# A nanobody against a UPF0178 protein

A phenylalanine in a loop, beside a cysteine and near several acidic residues, marked the site studied on UPF0178 protein CM15mP117_00380 from Alphaproteobacteria.

Target: MIVLQIYVDADACPVKKEIEQVATRHKINVILVSNGGIRPSINPIIKIVVVEQGLDKADNYISEEICFGDIVITADIPLASRVLEKGCLVIKNNGEIITENNIGNMLAMRNLMTDLRSANPFHTQTHKQFSKIDRARFLNSLEKLIQQSKKIVK

Starting nanobody: QVQLVESGGGLVQAGGSLRLSCAASGLTFNLADMAWFRRAPGKEREFVAAIKKSGGTTYYADSVKGRFTISRDHAKNTVSLQMNSLRPEDTAVYYCAANPYRVEGGYDPEEIYNYWGQGTRVTVSA

Here is the predicted structure of the unmutated complex.
Amino acid sequence: MIVLQIYVDADACPVKKEIEQVATRHKINVILVSNGGIRPSINPIIKIVVVEQGLDKADNYISEEICFGDIVITADIPLASRVLEKGCLVIKNNGEIITENNIGNMLAMRNLMTDLRSANPFHTQTHKQFSKIDRARFLNSLEKLIQQSKKIVK
Amino acid sequence: QVQLVESGGGLVQAGGSLRLSCAASGLTFNLADMAWFRRAPGKEREFVAAIKKSGGTTYYADSVKGRFTISRDHAKNTVSLQMNSLRPEDTAVYYCAANPYRVEGGYDPEEIYNYWGQGTRVTVSA
Repeated sequence: MIVLQIYVDADACPVKKEIEQVATRHKINVILVSNGGIRPSINPIIKIVVVEQGLDKADNYISEEICFGDIVITADIPLASRVLEKGCLVIKNNGEIITENNIGNMLAMRNLMTDLRSANPFHTQTHKQFSKIDRARFLNSLEKLIQQSKKIVK
Repeated sequence: QVQLVESGGGLVQAGGSLRLSCAASGLTFNLADMAWFRRAPGKEREFVAAIKKSGGTTYYADSVKGRFTISRDHAKNTVSLQMNSLRPEDTAVYYCAANPYRVEGGYDPEEIYNYWGQGTRVTVSA
């Protein structure tokens, strides 16, 4: 039987409860990848994998463990690019779905913002707060990706 | 769409060698378990060799162990079967098969693979 899994870059993930809710209903295992500080869940669908702190440790684990059709939840655009190439579906915490069609623009914008910050040391980074609208969009988008993944493997 | 295309079949004398290739499109080889199967005239399709997606671990049927080598070429996106010391009983249509998915449970080896090529014929003459 083909078994789908959801991998989460969990250290800064504000939607763990939403992921658990959707994954439990669909009976899809969730792998939370973390450098620590996440309490074990009594829900058997939720597994926690602890990786060492360091650059790319969680990304490398996820890239090595995924199979075709898996879902990856990450805001890390380089990781998203790697897992899309391997046939996975990708969603950000705010519900934005990353595809091969839109990732190029996301990479370009990320690189531009990095250059602007480096060229102007007084530039302050502006972060949008995570909202209830983001949670609702995430729930809807995750549901769509699960349905899409089931069709891909059929 | 996933497609598997075998090549390299032909006629060879007993004791000779032949190298089969399998090219995949629509599939990243790093994410797929790959295998070769064969069907001899009047017989059911049987397992020949497999290579796992991670680690590159290989498995062989007893009848070909030591004579056949499965390998993966990441640069060319191909899986190959080097067949040495060929015997007339190796005569068969050889099929490439792939499984890119996570599969749980016990199945016949043939049931694991979701994608199949059309096959390439190998004839070994006495």

Nothing was measured in the laboratory: structures were computed, and each effect was judged by a prediction model's score for the interface. Residues were numbered sequentially, without an antibody scheme.

## The CDR3 side chains

The first mutant, R102Y in the binder's CDR3, was predicted to bind more weakly than the start. An aromatic ring replaced a positive charge, but neither design was placed reliably on the target, so contacts could not explain the result.

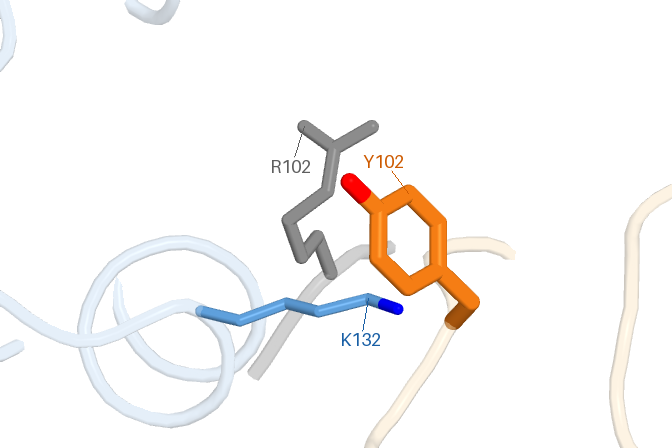
R102Y near target K132, with the old binder laid onto the new pose, the old side chain gray, the new one orange and the target blue. These views use one predicted model apiece and draw its polar contacts as dashes; the text follows the consensus of the predictions, so the two can differ.

Y107F, further along CDR3, was also inferior to the start by the score. The swap removed only a hydroxyl, and no dependable pose showed what that group had done.

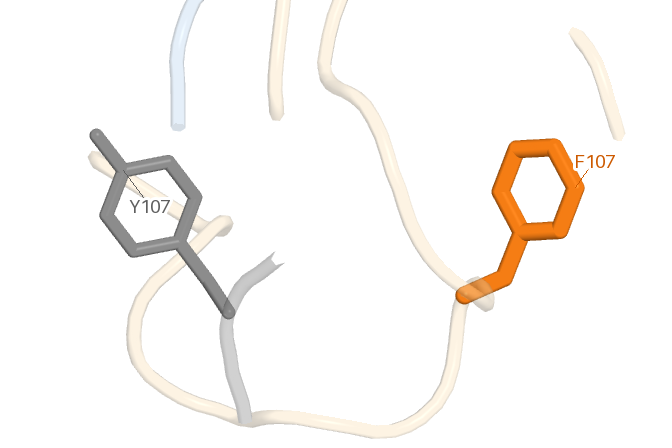
Y107F, with the old binder overlaid on the new pose and no target residue close enough to draw.

Y101N reduced predicted binding as well. A small polar amide replaced a CDR3 ring, but the pose was again too uncertain to interpret. The start remained the current lead.

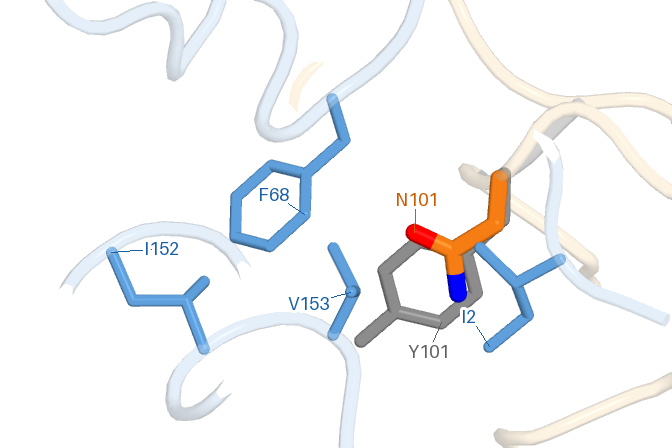
Y101N with target I2, F68, I152 and V153.

## The rim and the target's F68 loop

G55D, in CDR2, improved predicted binding and was carried forward. The nanobody now had a defined pose, yet the aspartate made no stable contact with the target. An indirect effect on loop shape or charge was possible.

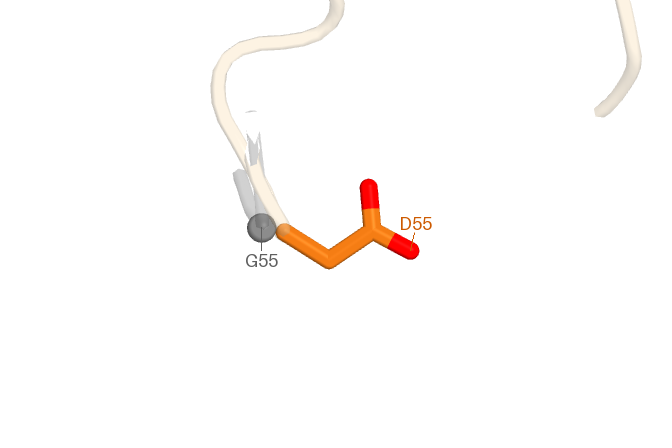
G55D, with the old binder overlaid on the new pose and no target residue within drawing range.

P100K+D108F, both in CDR3, was predicted to bind more tightly and became the current lead. Proline had rested against target F68 and shared a backbone hydrogen bond with it, whereas lysine kept only the packing. Position 108 made no lasting contact before or after. The more positive charge may have suited an acidic site, but neither swap could be credited alone.

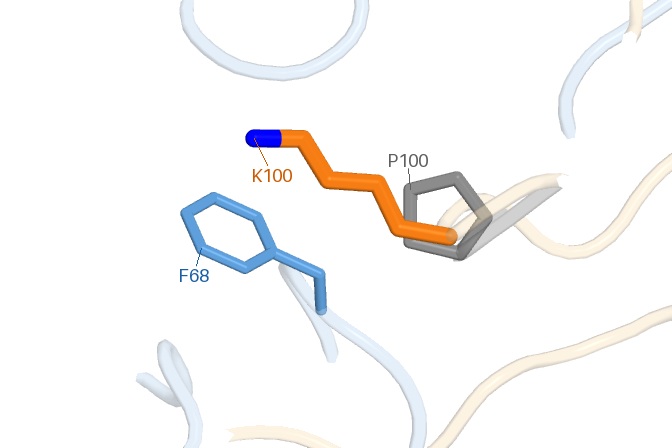
P100K beside target F68.

G105D left predicted binding essentially unchanged and was not kept. Neither glycine nor aspartate engaged the target steadily from this CDR3 position, which may explain why the charge was tolerated.

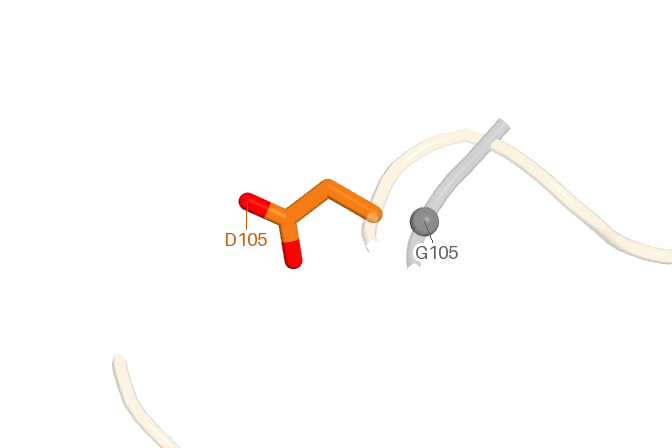
G105D, with no target residue near enough to show.

## CDR1, CDR3 and the target's N-terminal stretch

N30K+R102A was far inferior to the current lead by the score. In CDR1, N30 had hydrogen-bonded to target K86 and to the backbone of target S63, E64 and I66. Binder R102 had paired backbones with target V3 and lain against V3, Q5 and C67. It had also formed hydrogen bonds to the target's Y7 and E65 backbone, and a salt bridge to its D70. With both networks disturbed, the mutant had no reliable pose, and the blame could not be divided.

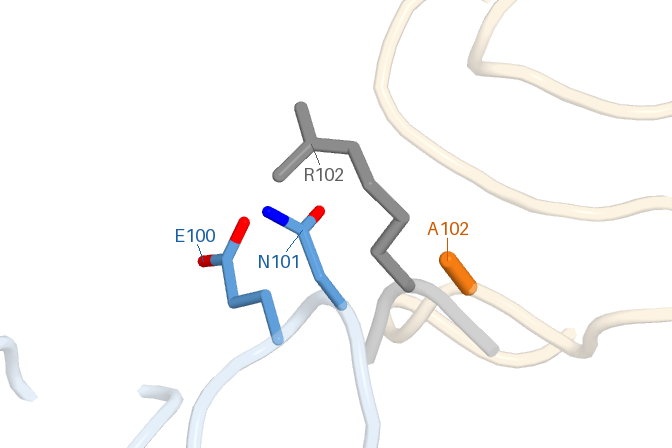
R102A near target E100 and N101, with the old binder overlaid on the new pose.

F29L, in CDR1, sharply reduced predicted binding. The phenylalanine had packed against target F68 and K86, while the leucine mutant could not be placed with confidence. Since leucine is also hydrophobic, the ring's size or flat face probably mattered.

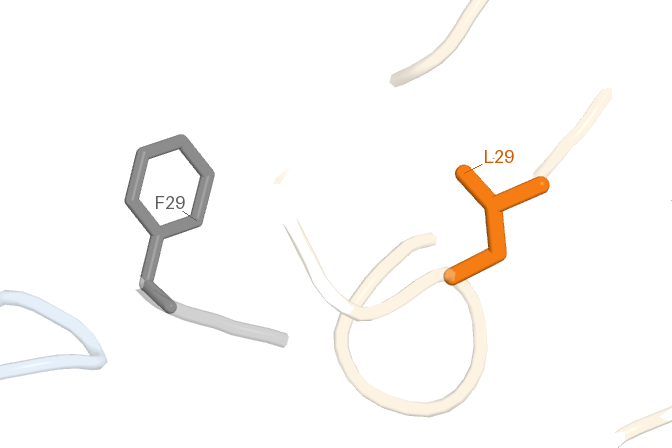
F29L, with the old binder superposed on the new pose and no target residue close enough to draw.

R102Q+E104D was predicted to bind much more weakly, and its pose was uncertain. Binder E104 had shared a backbone hydrogen bond with target M1 and touched target V3. Aspartate kept the charge with less reach, while glutamine at 102 could not reproduce the salt bridge to target D70. Either swap could have contributed.

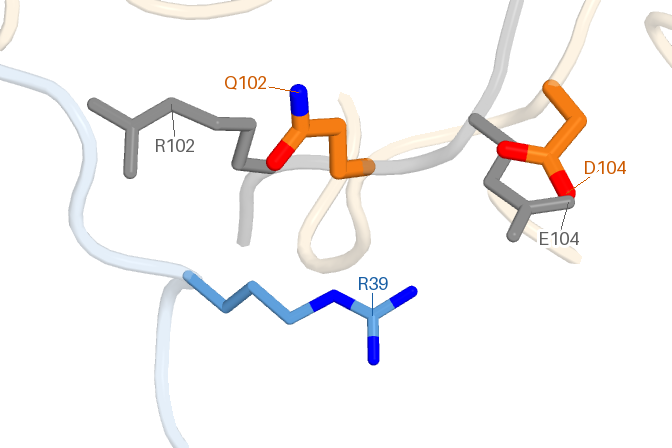
R102Q+E104D near target R39, with the old binder superposed on the new pose.

F29V+Y101I greatly reduced predicted binding too, leaving no dependable pose. Binder Y101 had lain against a hydrophobic patch formed by target I2, F68 and V153. The F29L result made loss of the CDR1 ring a plausible cause, although isoleucine was never tested alone.

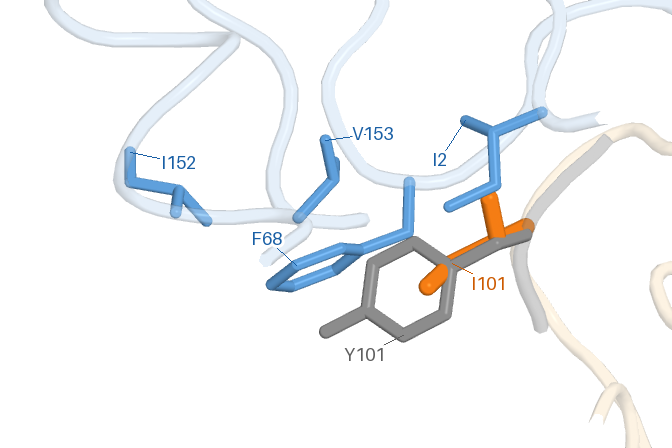
Y101I with target I2, F68, I152 and V153.

Y101V was superior by the score and became the current lead. Valine still reached target I2, F68 and V153, although binder F29 lost its contact with F68. The patch apparently needed no ring, and a compact hydrocarbon may have fitted it more easily. That reading agreed with the poorer result for polar asparagine and cast further suspicion on F29V in the preceding pair.

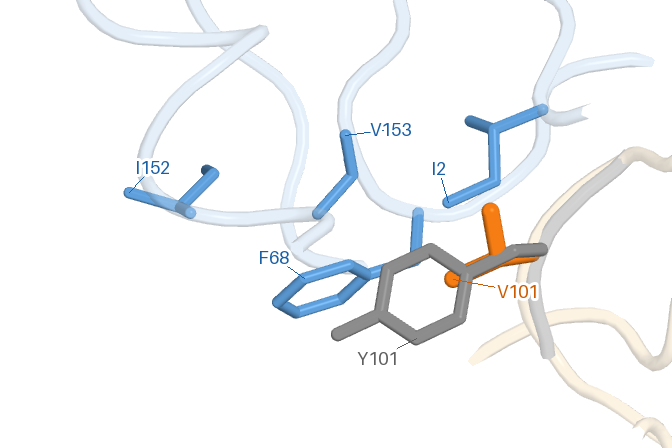
Y101V with target I2, F68, I152 and V153.

R102M was predicted to bind far more weakly than this new lead, and the pose became unreliable. Methionine offered a long, flexible chain but no guanidinium group. Packing alone therefore seemed unable to replace arginine's polar bonds to target Y7, E65 and D70.

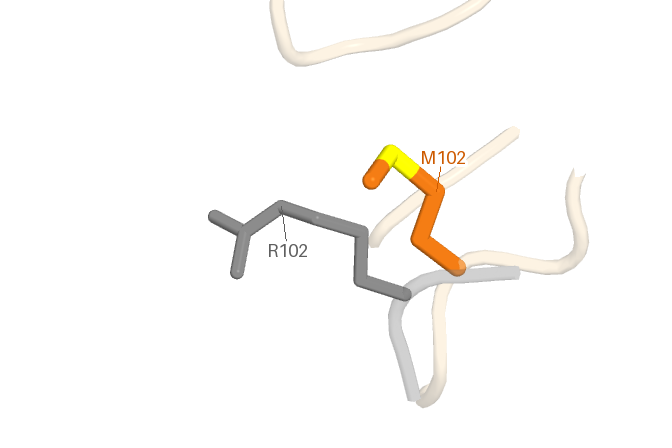
R102M, with the old binder laid onto the new pose and no target residue within drawing range.

With N30S+R102W, predicted binding was again greatly reduced and no trustworthy pose emerged. Serine may have been too short to bridge the target's backbone and K86 as asparagine had, and bulky tryptophan offered no charge for target D70. The swaps were not separated, but every mutant lacking R102 had fared worse than its parent.

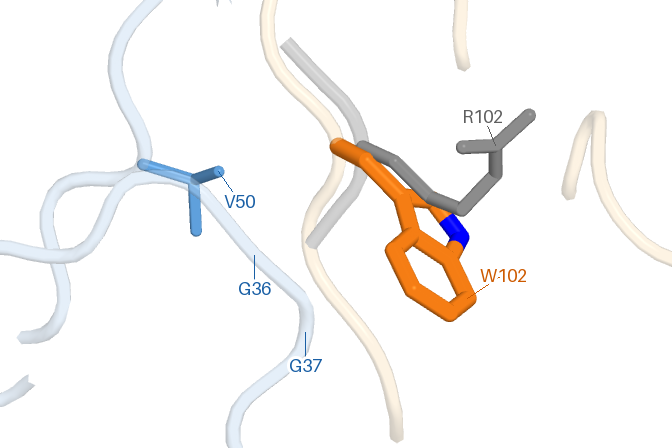
R102W near target G36, G37 and V50, with the old binder laid onto the new pose.

## CDR2 and the flanks of the CDR3 contact

K53W+K100P was inferior by the score and was set aside. In CDR2, K53 had hydrogen-bonded to the backbone of target E64 and lain along E65 and C67, whereas tryptophan found no steady partner. Proline at 100 kept the packing on target F68 and restored the backbone bond, and binder E104 gained packing against target M1. Losing the K53 contacts may have outweighed these gains, though removing K100 could also have hurt.

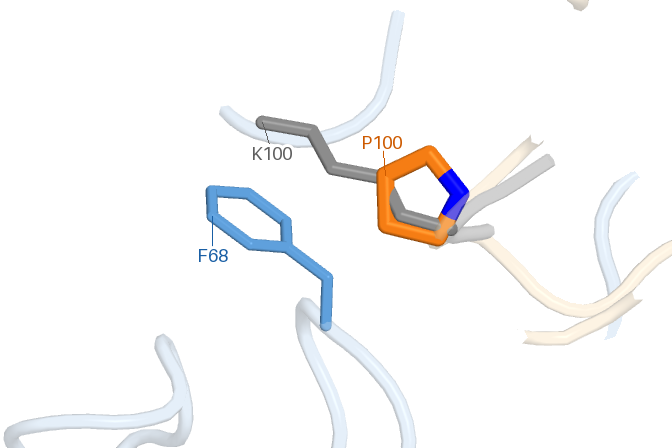
K100P beside target F68.

N99T+V103Y, in CDR3, was predicted to bind more tightly, and both swaps were kept. Position 99 had no persistent target contact in either form. At 103, valine had touched target M1, while tyrosine lay against target I2. The larger side chain may have covered this hydrophobic stretch better, but an indirect contribution from threonine could not be excluded.

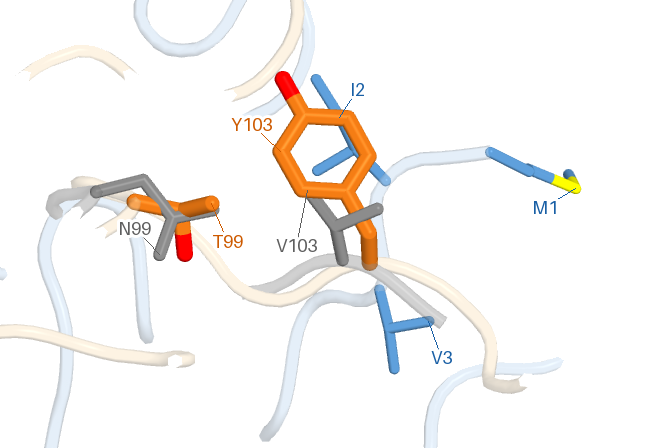
N99T+V103Y with target M1, I2 and V3.

## The interface as a whole

The best design carried G55D+N99T+P100K+Y101V+V103Y+D108F. It was far superior to the start by the score, and its interface was predicted with confidence.

Final nanobody: QVQLVESGGGLVQAGGSLRLSCAASGLTFNLADMAWFRRAPGKEREFVAAIKKSDGTTYYADSVKGRFTISRDHAKNTVSLQMNSLRPEDTAVYYCAATKVRYEGGYFPEEIYNYWGQGTRVTVSA

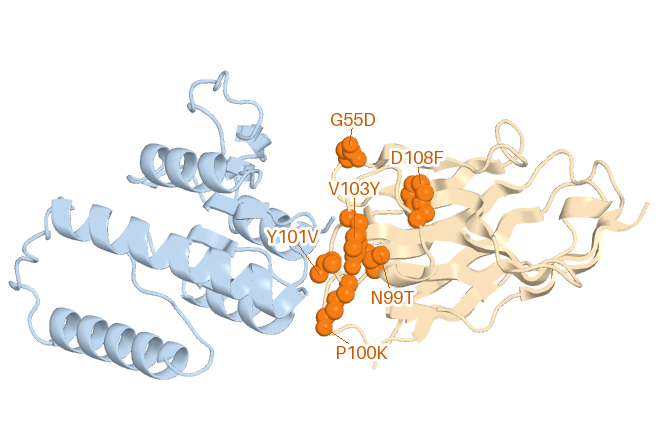
The final complex, with the target pale blue, the binder pale orange and side chains that differ from the start as orange spheres.

The predictions favored a CDR3 built around arginine at 102, pairing its backbone with target V3 and its charge with target D70. Beside it, they favored a compact hydrophobic residue at 101 for the target's I2, F68 and V153. Binder K100, Y103 and E104 met target F68, I2 and M1 respectively, though none was tested alone.

In CDR1, the favored design had an aromatic F29 against target F68, K86 and G87, and an amide at 30 bonding to the target backbone and K86. Binder A32 touched target C67. CDR2 supplied a long, positive K53 beside target E64 and E65, while its D55 helped without a steady contact.

The swaps to avoid, by these predictions, were those that replaced binder R102, removed the ring at 29 or put a small polar residue at 101. Changes at binder N30, K53 and E104 also looked risky, although that evidence came only from paired swaps.